# Side-chain swaps in a nanobody modelled against an anti-sigma factor antagonist

Target, an anti-sigma factor antagonist from Muribaculaceae: MNVYLTQTGNHFDVAVSGNVDTQTAPEFINAVEPLRVLKNGSICIDCQRMEYISSTGLRAFVILLKTAKANNTTLIIKNLVPTVKELFDITGFSHIFSIE

Starting nanobody, numbered sequentially along the chain: QVQLVESGGGLVQAGGSLRLSCAASGSDSINDEMGWYRQAPGKQRELVATISNDGSINYADSVKGRFTISRDNAKNTVYLQMNSLKPEDTAVYYCRHTEFGTSYEVRYWGQGTQVTVSS

A model of the two together, with the target as the first chain:
């Protein structure tokens, strides 16, 4: 699992690759700390290379969304692969996130 | 939170010199790289020089022997000494700070400083 964050001004472009599961979720949470403190900004998470996400990983995404909303920061998820998109759909999270 | 403050750009005659500075604040990473990139109008942003916190240095071939990158770790500041400037060096120069973790990489870009070299 790898996370690549690029900040330009008040915007983060993020790429997530591999699996976000129970074993990697702590590393993911640590890696996205800069996103959690961003105020009045924007975040775009490219999940094109994220092959798998567990319930623990989904919880980490929900916490990030709630923190972004509290900080007046927009968050967009894009390029969910079909299997992960289906998981977002089944769990109802497609209605909570802005997905492109 | 890393914040980058760039300075030292401006207008200079060909053959002249400029010194760019970039101060990074809010970084406490022990594994990082600072550097300079440039973007001329209509071109892609390109590497100019990098320096790691251990002192490892890289230069683009186009600037070797003319530019010198240096770093003051106590001030978290990187410098680019630009000598023998050419009109082809005209660009916006961006500072980049990159932090490395076990499973992640975070890149921070400065706002850029204009360097204009007149013939």
């Amino acid at each position: 699992m790898n996370v690549y964050l690029t900040q330009t001004g008040n915007h983060f472009d993020v790429a997530v690759s591999g699996n976000v599961d129970t074993q990697t979720a702590p590393e993911f949470i640590n890696a996205v700390e800069p996103l959690r403190v961003l105020k009045n900004g924007s975040i775009c998470i490219d999940c094109q290379r994220m092959e798998y996400i567990s319930s623990t990983g989904l919880r980490a995404f929900v916490i990030l969304l709630k923190t972004a909303k509290a900080n007046n920061t927009t968050l967009i998820i894009k390029n969910l692969v079909p299997t992960v998109k289906e998981l977002f759909d089944i769990t109802g999270f497609s209605h909570i996130f802005s997905i492109e | 939170q890393v914040q980058l403050v760039e300075s030292g750009g401006g207008l200079v005659q060909a053959g002249g010199s400029l010194r760019l500075s970039c101060a990074a604040s809010g970084s406490d990473s022990i594994n990082d790289e600072m550097g300079w990139y440039r973007q001329a109008p209509g071109k892609q942003r390109e590497l100019v020089a990098t320096i790691s916190n251990d002192g490892s240095i890289n230069y683009a071939d186009s600037v070797k022997g003319r530019f010198t990158i240096s770093r003051d770790n106590a001030k978290n500041t990187v410098y680019l000494q630009m000598n023998s400037l050419k009109p082809e060096d005209t660009a916006v120069y961006y500072c980049r700070h990159t932090e490395f973790g076990t499973s992640y990489e975070v890149r921070y870009w400065g706002q850029g400083t204009q360097v204009t070299v007149s013939s």

All structures and binding effects described here, however plausible, were computed rather than measured.

## Arginine in place of Thr102

Arginine in place of Thr102, in the binder's CDR3 loop, pushed predicted binding upward. Threonine had made no steady contact, whereas arginine just reached Glu27 on a target helix. Attraction between opposite charges may have helped, although the contact was marginal. The swap was carried forward.

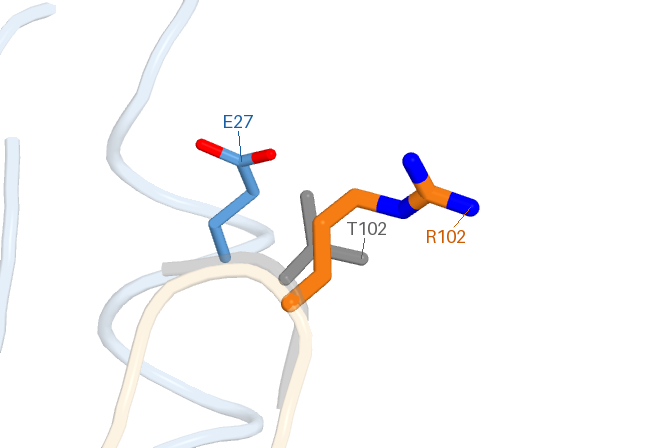
Arginine in place of Thr102 near target Glu27, with the old side chain gray, the new one orange and target residues blue, as in all close-ups. Each close-up shows one of several predicted models, with close polar atoms joined by dashes; the description keeps to bonds found in a majority of the models.

## Tryptophan in place of Ser103

Tryptophan in place of Ser103, compared with the best design so far, was predicted to reduce affinity sharply. Serine had formed a backbone-to-backbone hydrogen bond with Val3 in the target's first strand. Tryptophan lost that bond and only grazed target Asn2 and Val3, suggesting that its bulky ring kept the two backbones from pairing here.

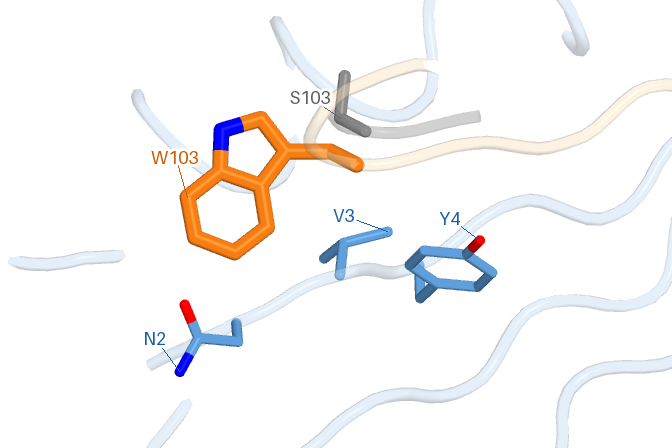
Tryptophan in place of Ser103 with target Asn2, Val3 and Tyr4, the old binder laid onto the new pose.

## Serine, arginine and proline in place of Arg102, Ser103 and Tyr104

The variant with serine in place of Arg102, arginine in place of Ser103 and proline in place of Tyr104 showed a large loss of predicted affinity. It could not be placed reliably on the target. The original residues had skimmed target Glu27, bonded to the Val3 backbone and rested against Val3 and Ala31, respectively. Proline generally disrupts strands, but no single swap could be blamed.

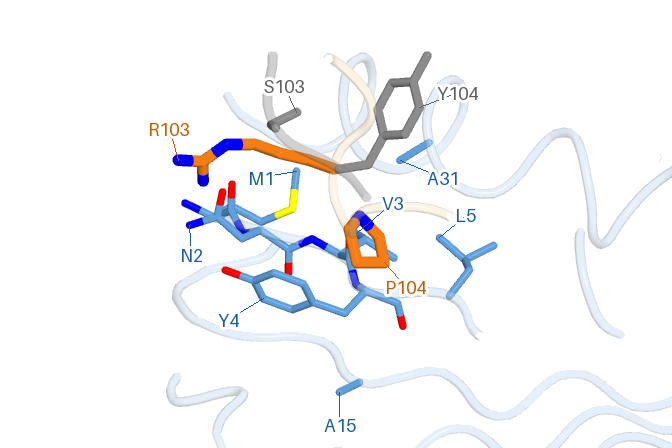
Arginine and proline in place of Ser103 and Tyr104, laid onto the earlier pose, with target residues including Val3, Leu5 and Ala31.

## Arginine in place of Tyr104

Carrying arginine in place of Tyr104, the binder was expected to bind far worse than the best design so far. The tyrosine had lain against target Val3 and Ala31, spanning strand and helix, and without it no dependable binding pose emerged. A flexible, charged side chain was probably a poor substitute for a ring on this nonpolar patch.

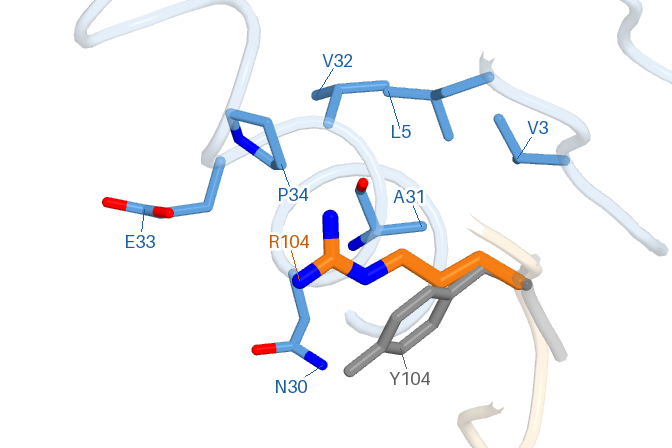
Arginine in place of Tyr104, laid onto the earlier pose, with target residues including Val3, Leu5, Ala31 and Pro34.

## Lysine in place of Arg107

Lysine in place of Arg107, also in CDR3, raised predicted binding. Both residues formed backbone hydrogen bonds with target Leu5 and Gln7 and leaned on Thr6, and both were positively charged. The unchanged contacts did not explain the gain. Lysine joined Arg102 in the best design so far.

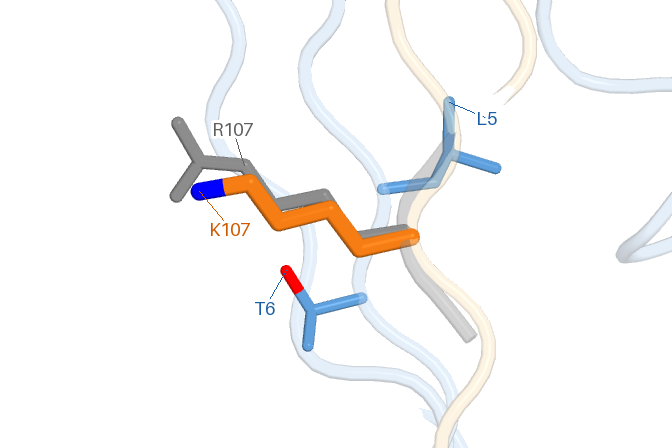
Lysine in place of Arg107 beside target Leu5 and Thr6.

## Leucine in place of Ser103

Leucine in place of Ser103 was predicted to reduce affinity relative to the best design so far. It kept the backbone bond to target Val3 and added contact with Met1 and Glu27. The extra contact brought no net benefit, perhaps because a sizeable nonpolar group crowded the glutamate or screened it from water.

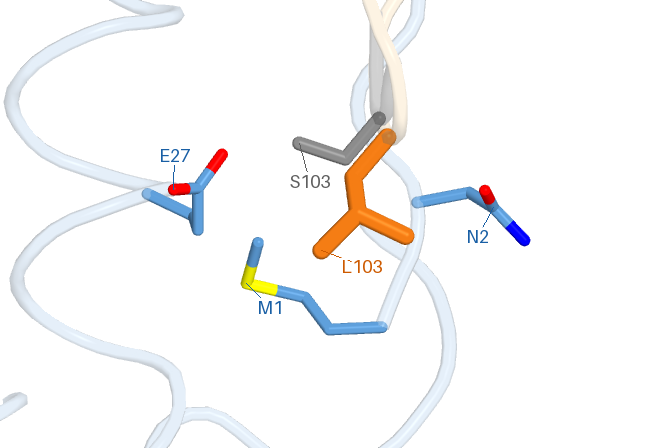
Leucine in place of Ser103 with target Met1, Asn2 and Glu27.

## Serine in place of Tyr108

Serine in place of Tyr108, at the end of CDR3, gave a large loss of predicted affinity. The tyrosine had packed against target Gln7, while serine formed a hydrogen bond to that residue instead. An exposed hydrogen bond competes with water, and this one apparently could not replace the broad surface of the ring.

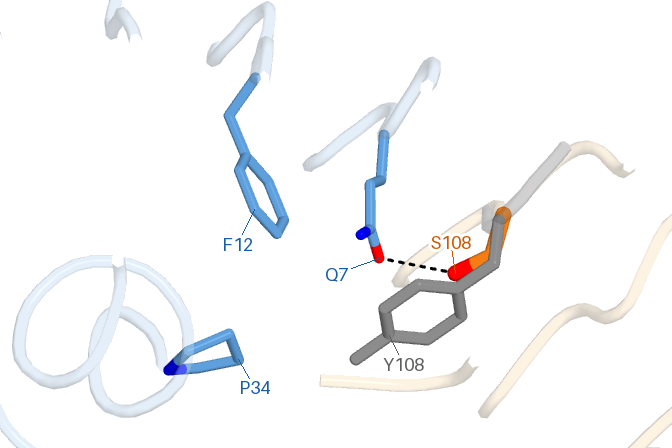
Serine in place of Tyr108 with target Gln7, Phe12 and Pro34.

## Arginine in place of Ser56

With arginine in place of Ser56, the binder was expected to bind about as well as the best design so far. Neither residue at this CDR2 position made steady contact with the target, consistent with the added charge mattering little. The swap was not kept at this stage.

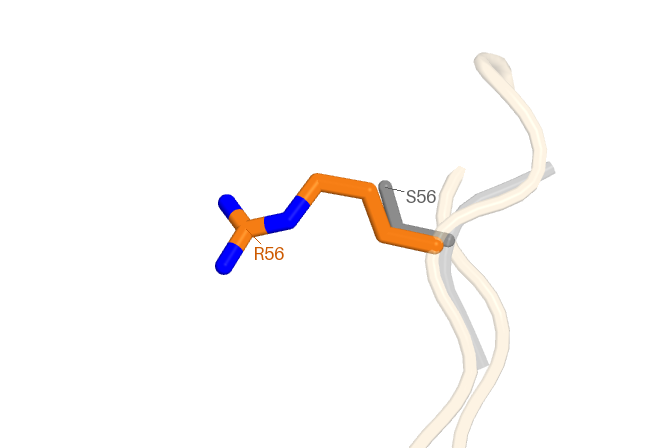
Arginine in place of Ser56, with no target residue close enough to be drawn.

## Methionine in place of Ser103

Methionine in place of Ser103 drove predicted binding steeply downward. The backbone bond to target Val3 survived, and the new side chain lay against Glu27. As with leucine, a longer nonpolar group seemed ill suited beside this acidic residue, though the contacts did not show why methionine cost more.

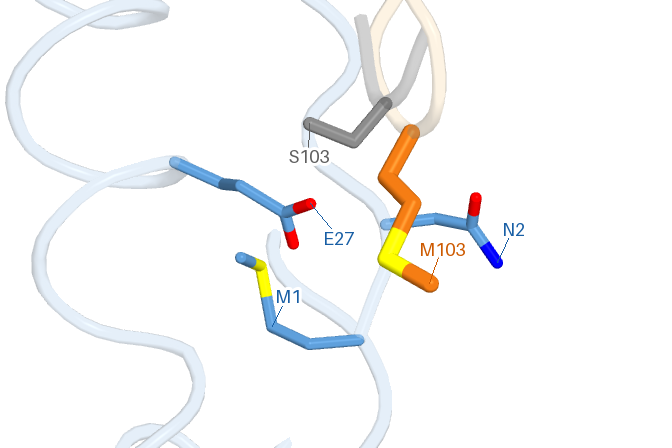
Methionine in place of Ser103 with target Met1, Asn2 and Glu27.

## Methionine in place of Val106

Methionine in place of Val106, in CDR3, was predicted to weaken affinity greatly compared with the best design so far. Valine had packed on target Leu5. Methionine reached Gln7 and Phe12 as well, and the binder's Gln1 gained a hydrogen bond to target Gln7. The added contacts did not account for the loss, but valine, branched next to the backbone, favors strand geometry and may have fitted with less strain.

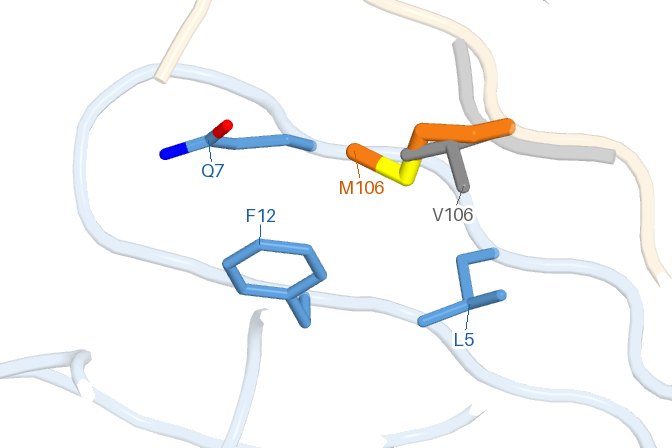
Methionine in place of Val106 with target Leu5, Gln7 and Phe12.

## Glycine in place of Ser103

The variant with glycine in place of Ser103 showed a loss of predicted affinity, although the backbone bond to target Val3 remained. Small size alone was therefore not enough. Having no side chain, glycine probably made this stretch more flexible and costlier to hold against the target strand.

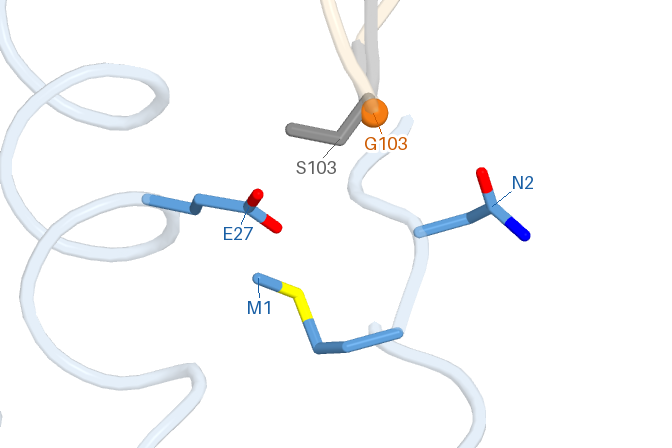
Glycine in place of Ser103 with target Met1, Asn2 and Glu27.

## Asparagine, methionine and histidine in place of Ser103, Tyr104 and Tyr108

Carrying asparagine in place of Ser103, methionine in place of Tyr104 and histidine in place of Tyr108, the binder was expected to bind far worse than the best design so far. Its position on the target became uncertain. The replaced residues had supplied a backbone bond to target Val3 and ring contacts with Val3, Ala31 and Gln7. All three positions had proved sensitive individually, so the loss could not be apportioned.

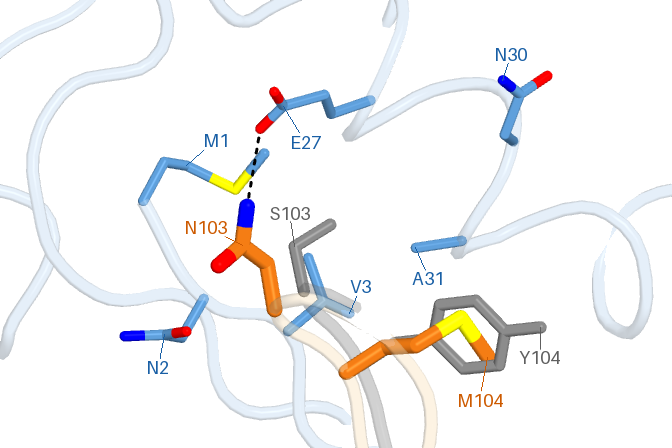
Asparagine and methionine in place of Ser103 and Tyr104, with target residues including Val3, Glu27 and Ala31.

## Proline, arginine and tyrosine in place of Asn31, Ser56 and Lys107

Together, proline in place of Asn31, arginine in place of Ser56 and tyrosine in place of Lys107 moved predicted binding upward. Binder positions 31, in CDR1, and 56 had no steady target contact before or after. Tyrosine retained the backbone bonds to target Leu5 and Gln7 and the contact with Thr6, while the binder's Val2 gained a hydrogen bond from its backbone to target Gln7.

Tyrosine suits strands and proline can stiffen a loop, but neither was tested alone, and Arg56 by itself had been neutral. The gain could only be credited to the set, and all three swaps were carried forward.

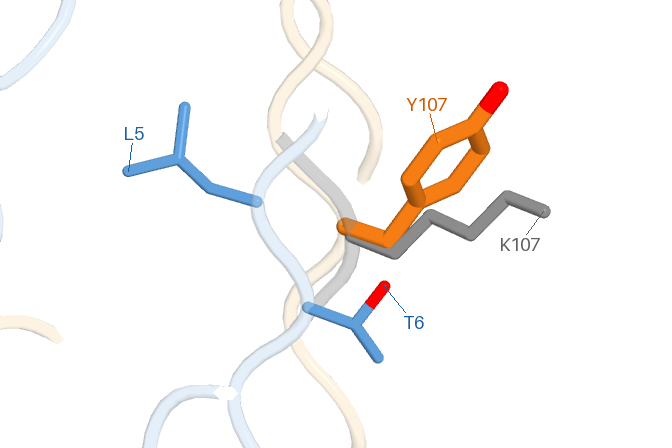
Tyrosine in place of Lys107 beside target Leu5 and Thr6.

## Leucine in place of Ser103, on the updated design

Leucine in place of Ser103 was again predicted to reduce affinity relative to the best design so far. In this background, serine formed a hydrogen bond with target Glu27 in addition to its backbone bond with Val3. Leucine kept the latter but exchanged the former for packing on Met1 and Glu27, which again suggested a poor match beside the carboxylate.

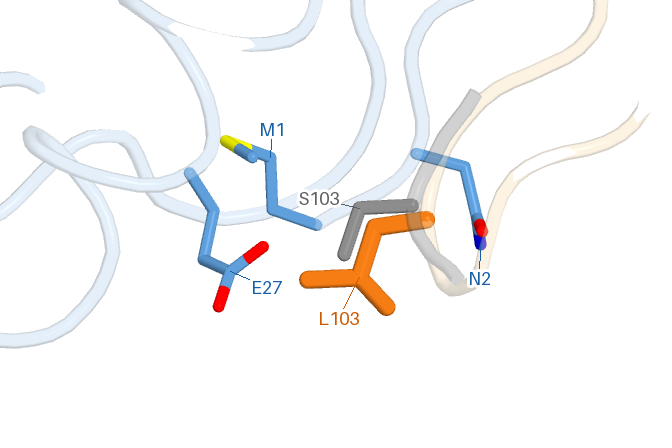
Leucine in place of Ser103 in the updated design, with target Met1, Asn2 and Glu27.

## Tyrosine in place of Glu99

Tyrosine in place of Glu99 gave a gain in predicted affinity. Neither residue at this CDR3 position touched the target steadily, so the contacts offered no explanation. An indirect effect on loop shape or overall charge was possible. The swap was carried forward.

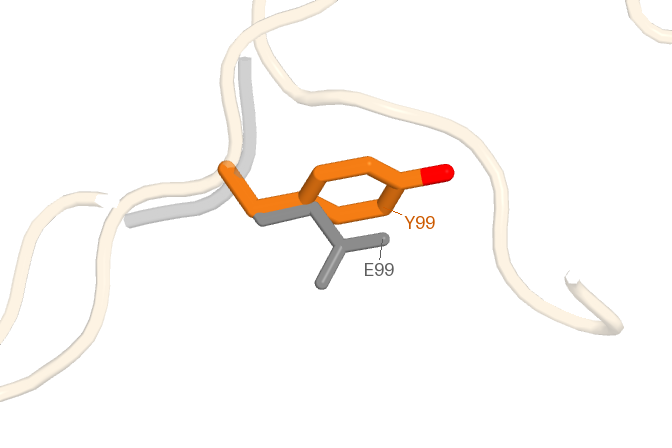
Tyrosine in place of Glu99, with no target residue close enough to be drawn.

## Leucine in place of Tyr104

With leucine in place of Tyr104, the binder was expected to bind worse than the best design so far. The pose shifted, and leucine met target Met1, Glu27 and Phe28 instead of Val3 and Ala31. The binder's Ser103 lost its backbone bond to target Val3, and its Gln1 let go of target Asn10 and Leu38, while its Gln3 picked up target Gln7 and Gly9. Nonpolar character alone seemed insufficient, and the tyrosine ring probably helped to keep the strands aligned.

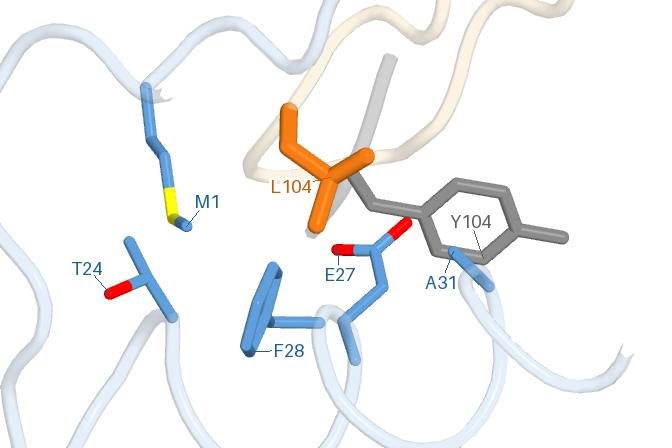
Leucine in place of Tyr104 with target residues including Met1, Glu27, Phe28 and Ala31, the old binder laid onto the new pose.

## Valine in place of Ser103

Valine in place of Ser103 left predicted binding essentially where it was. Serine here touched target Met1 and bonded to the Val3 backbone, and valine did both while also contacting Glu27. A nonpolar residue was thus tolerated, perhaps because this one was short and favored strand geometry. Serine was retained.

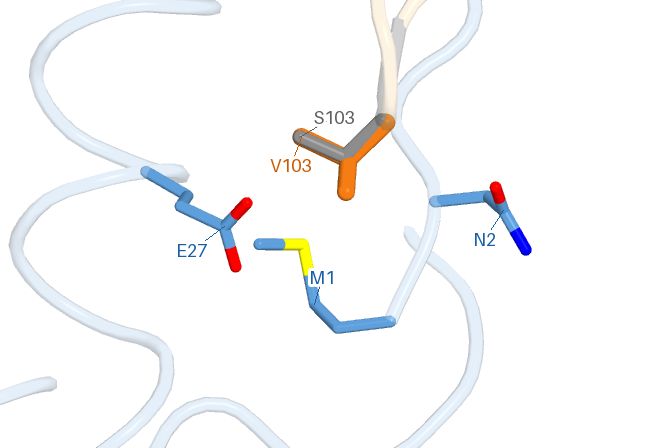
Valine in place of Ser103 with target Met1, Asn2 and Glu27.

## The best design and what this target favors

The best design overall carried Pro31, Arg56, Tyr99, Arg102 and Tyr107. It had a confidently modelled interface and was predicted to bind far better than the starting nanobody.

Final sequence: QVQLVESGGGLVQAGGSLRLSCAASGSDSIPDEMGWYRQAPGKQRELVATISNDGRINYADSVKGRFTISRDNAKNTVYLQMNSLKPEDTAVYYCRHTYFGRSYEVYYWGQGTQVTVSS

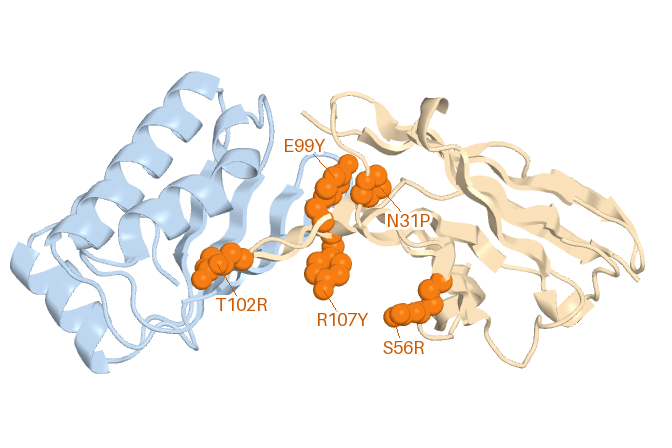
The whole final complex, with the target pale blue, the binder pale orange and side chains that differ from the start as orange spheres.

The predictions favored a binder that paired with the target's first strand. Binder Ser103, Glu105, Tyr107 and framework Trp109 formed backbone hydrogen bonds along target Val3, Leu5 and Gln7, and Glu105 also packed on target Tyr4. At the binder's N-terminus, Gln1 engaged target Asn10, Leu38 and Lys39, and Val2 bonded to target Gln7.

The favored binder side chains were a compact serine or valine at 103, tyrosine at 104 against target Val3 and Ala31, valine at 106 against Leu5, and tyrosine at 108 against Gln7 and Phe12. Position 107, over target Thr6, was more permissive: lysine outperformed arginine, and tyrosine was part of a favorable combination. Arginine at 102 and tyrosine at 99 were also favored, although neither made steady contact in the final complex.

The predictions disfavored glycine or large side chains at 103, methionine at 106, and every tested replacement of Tyr104 or Tyr108. Additional contacts did not by themselves improve predicted binding, and the better designs kept the backbone pairing and the side chains at these four positions intact.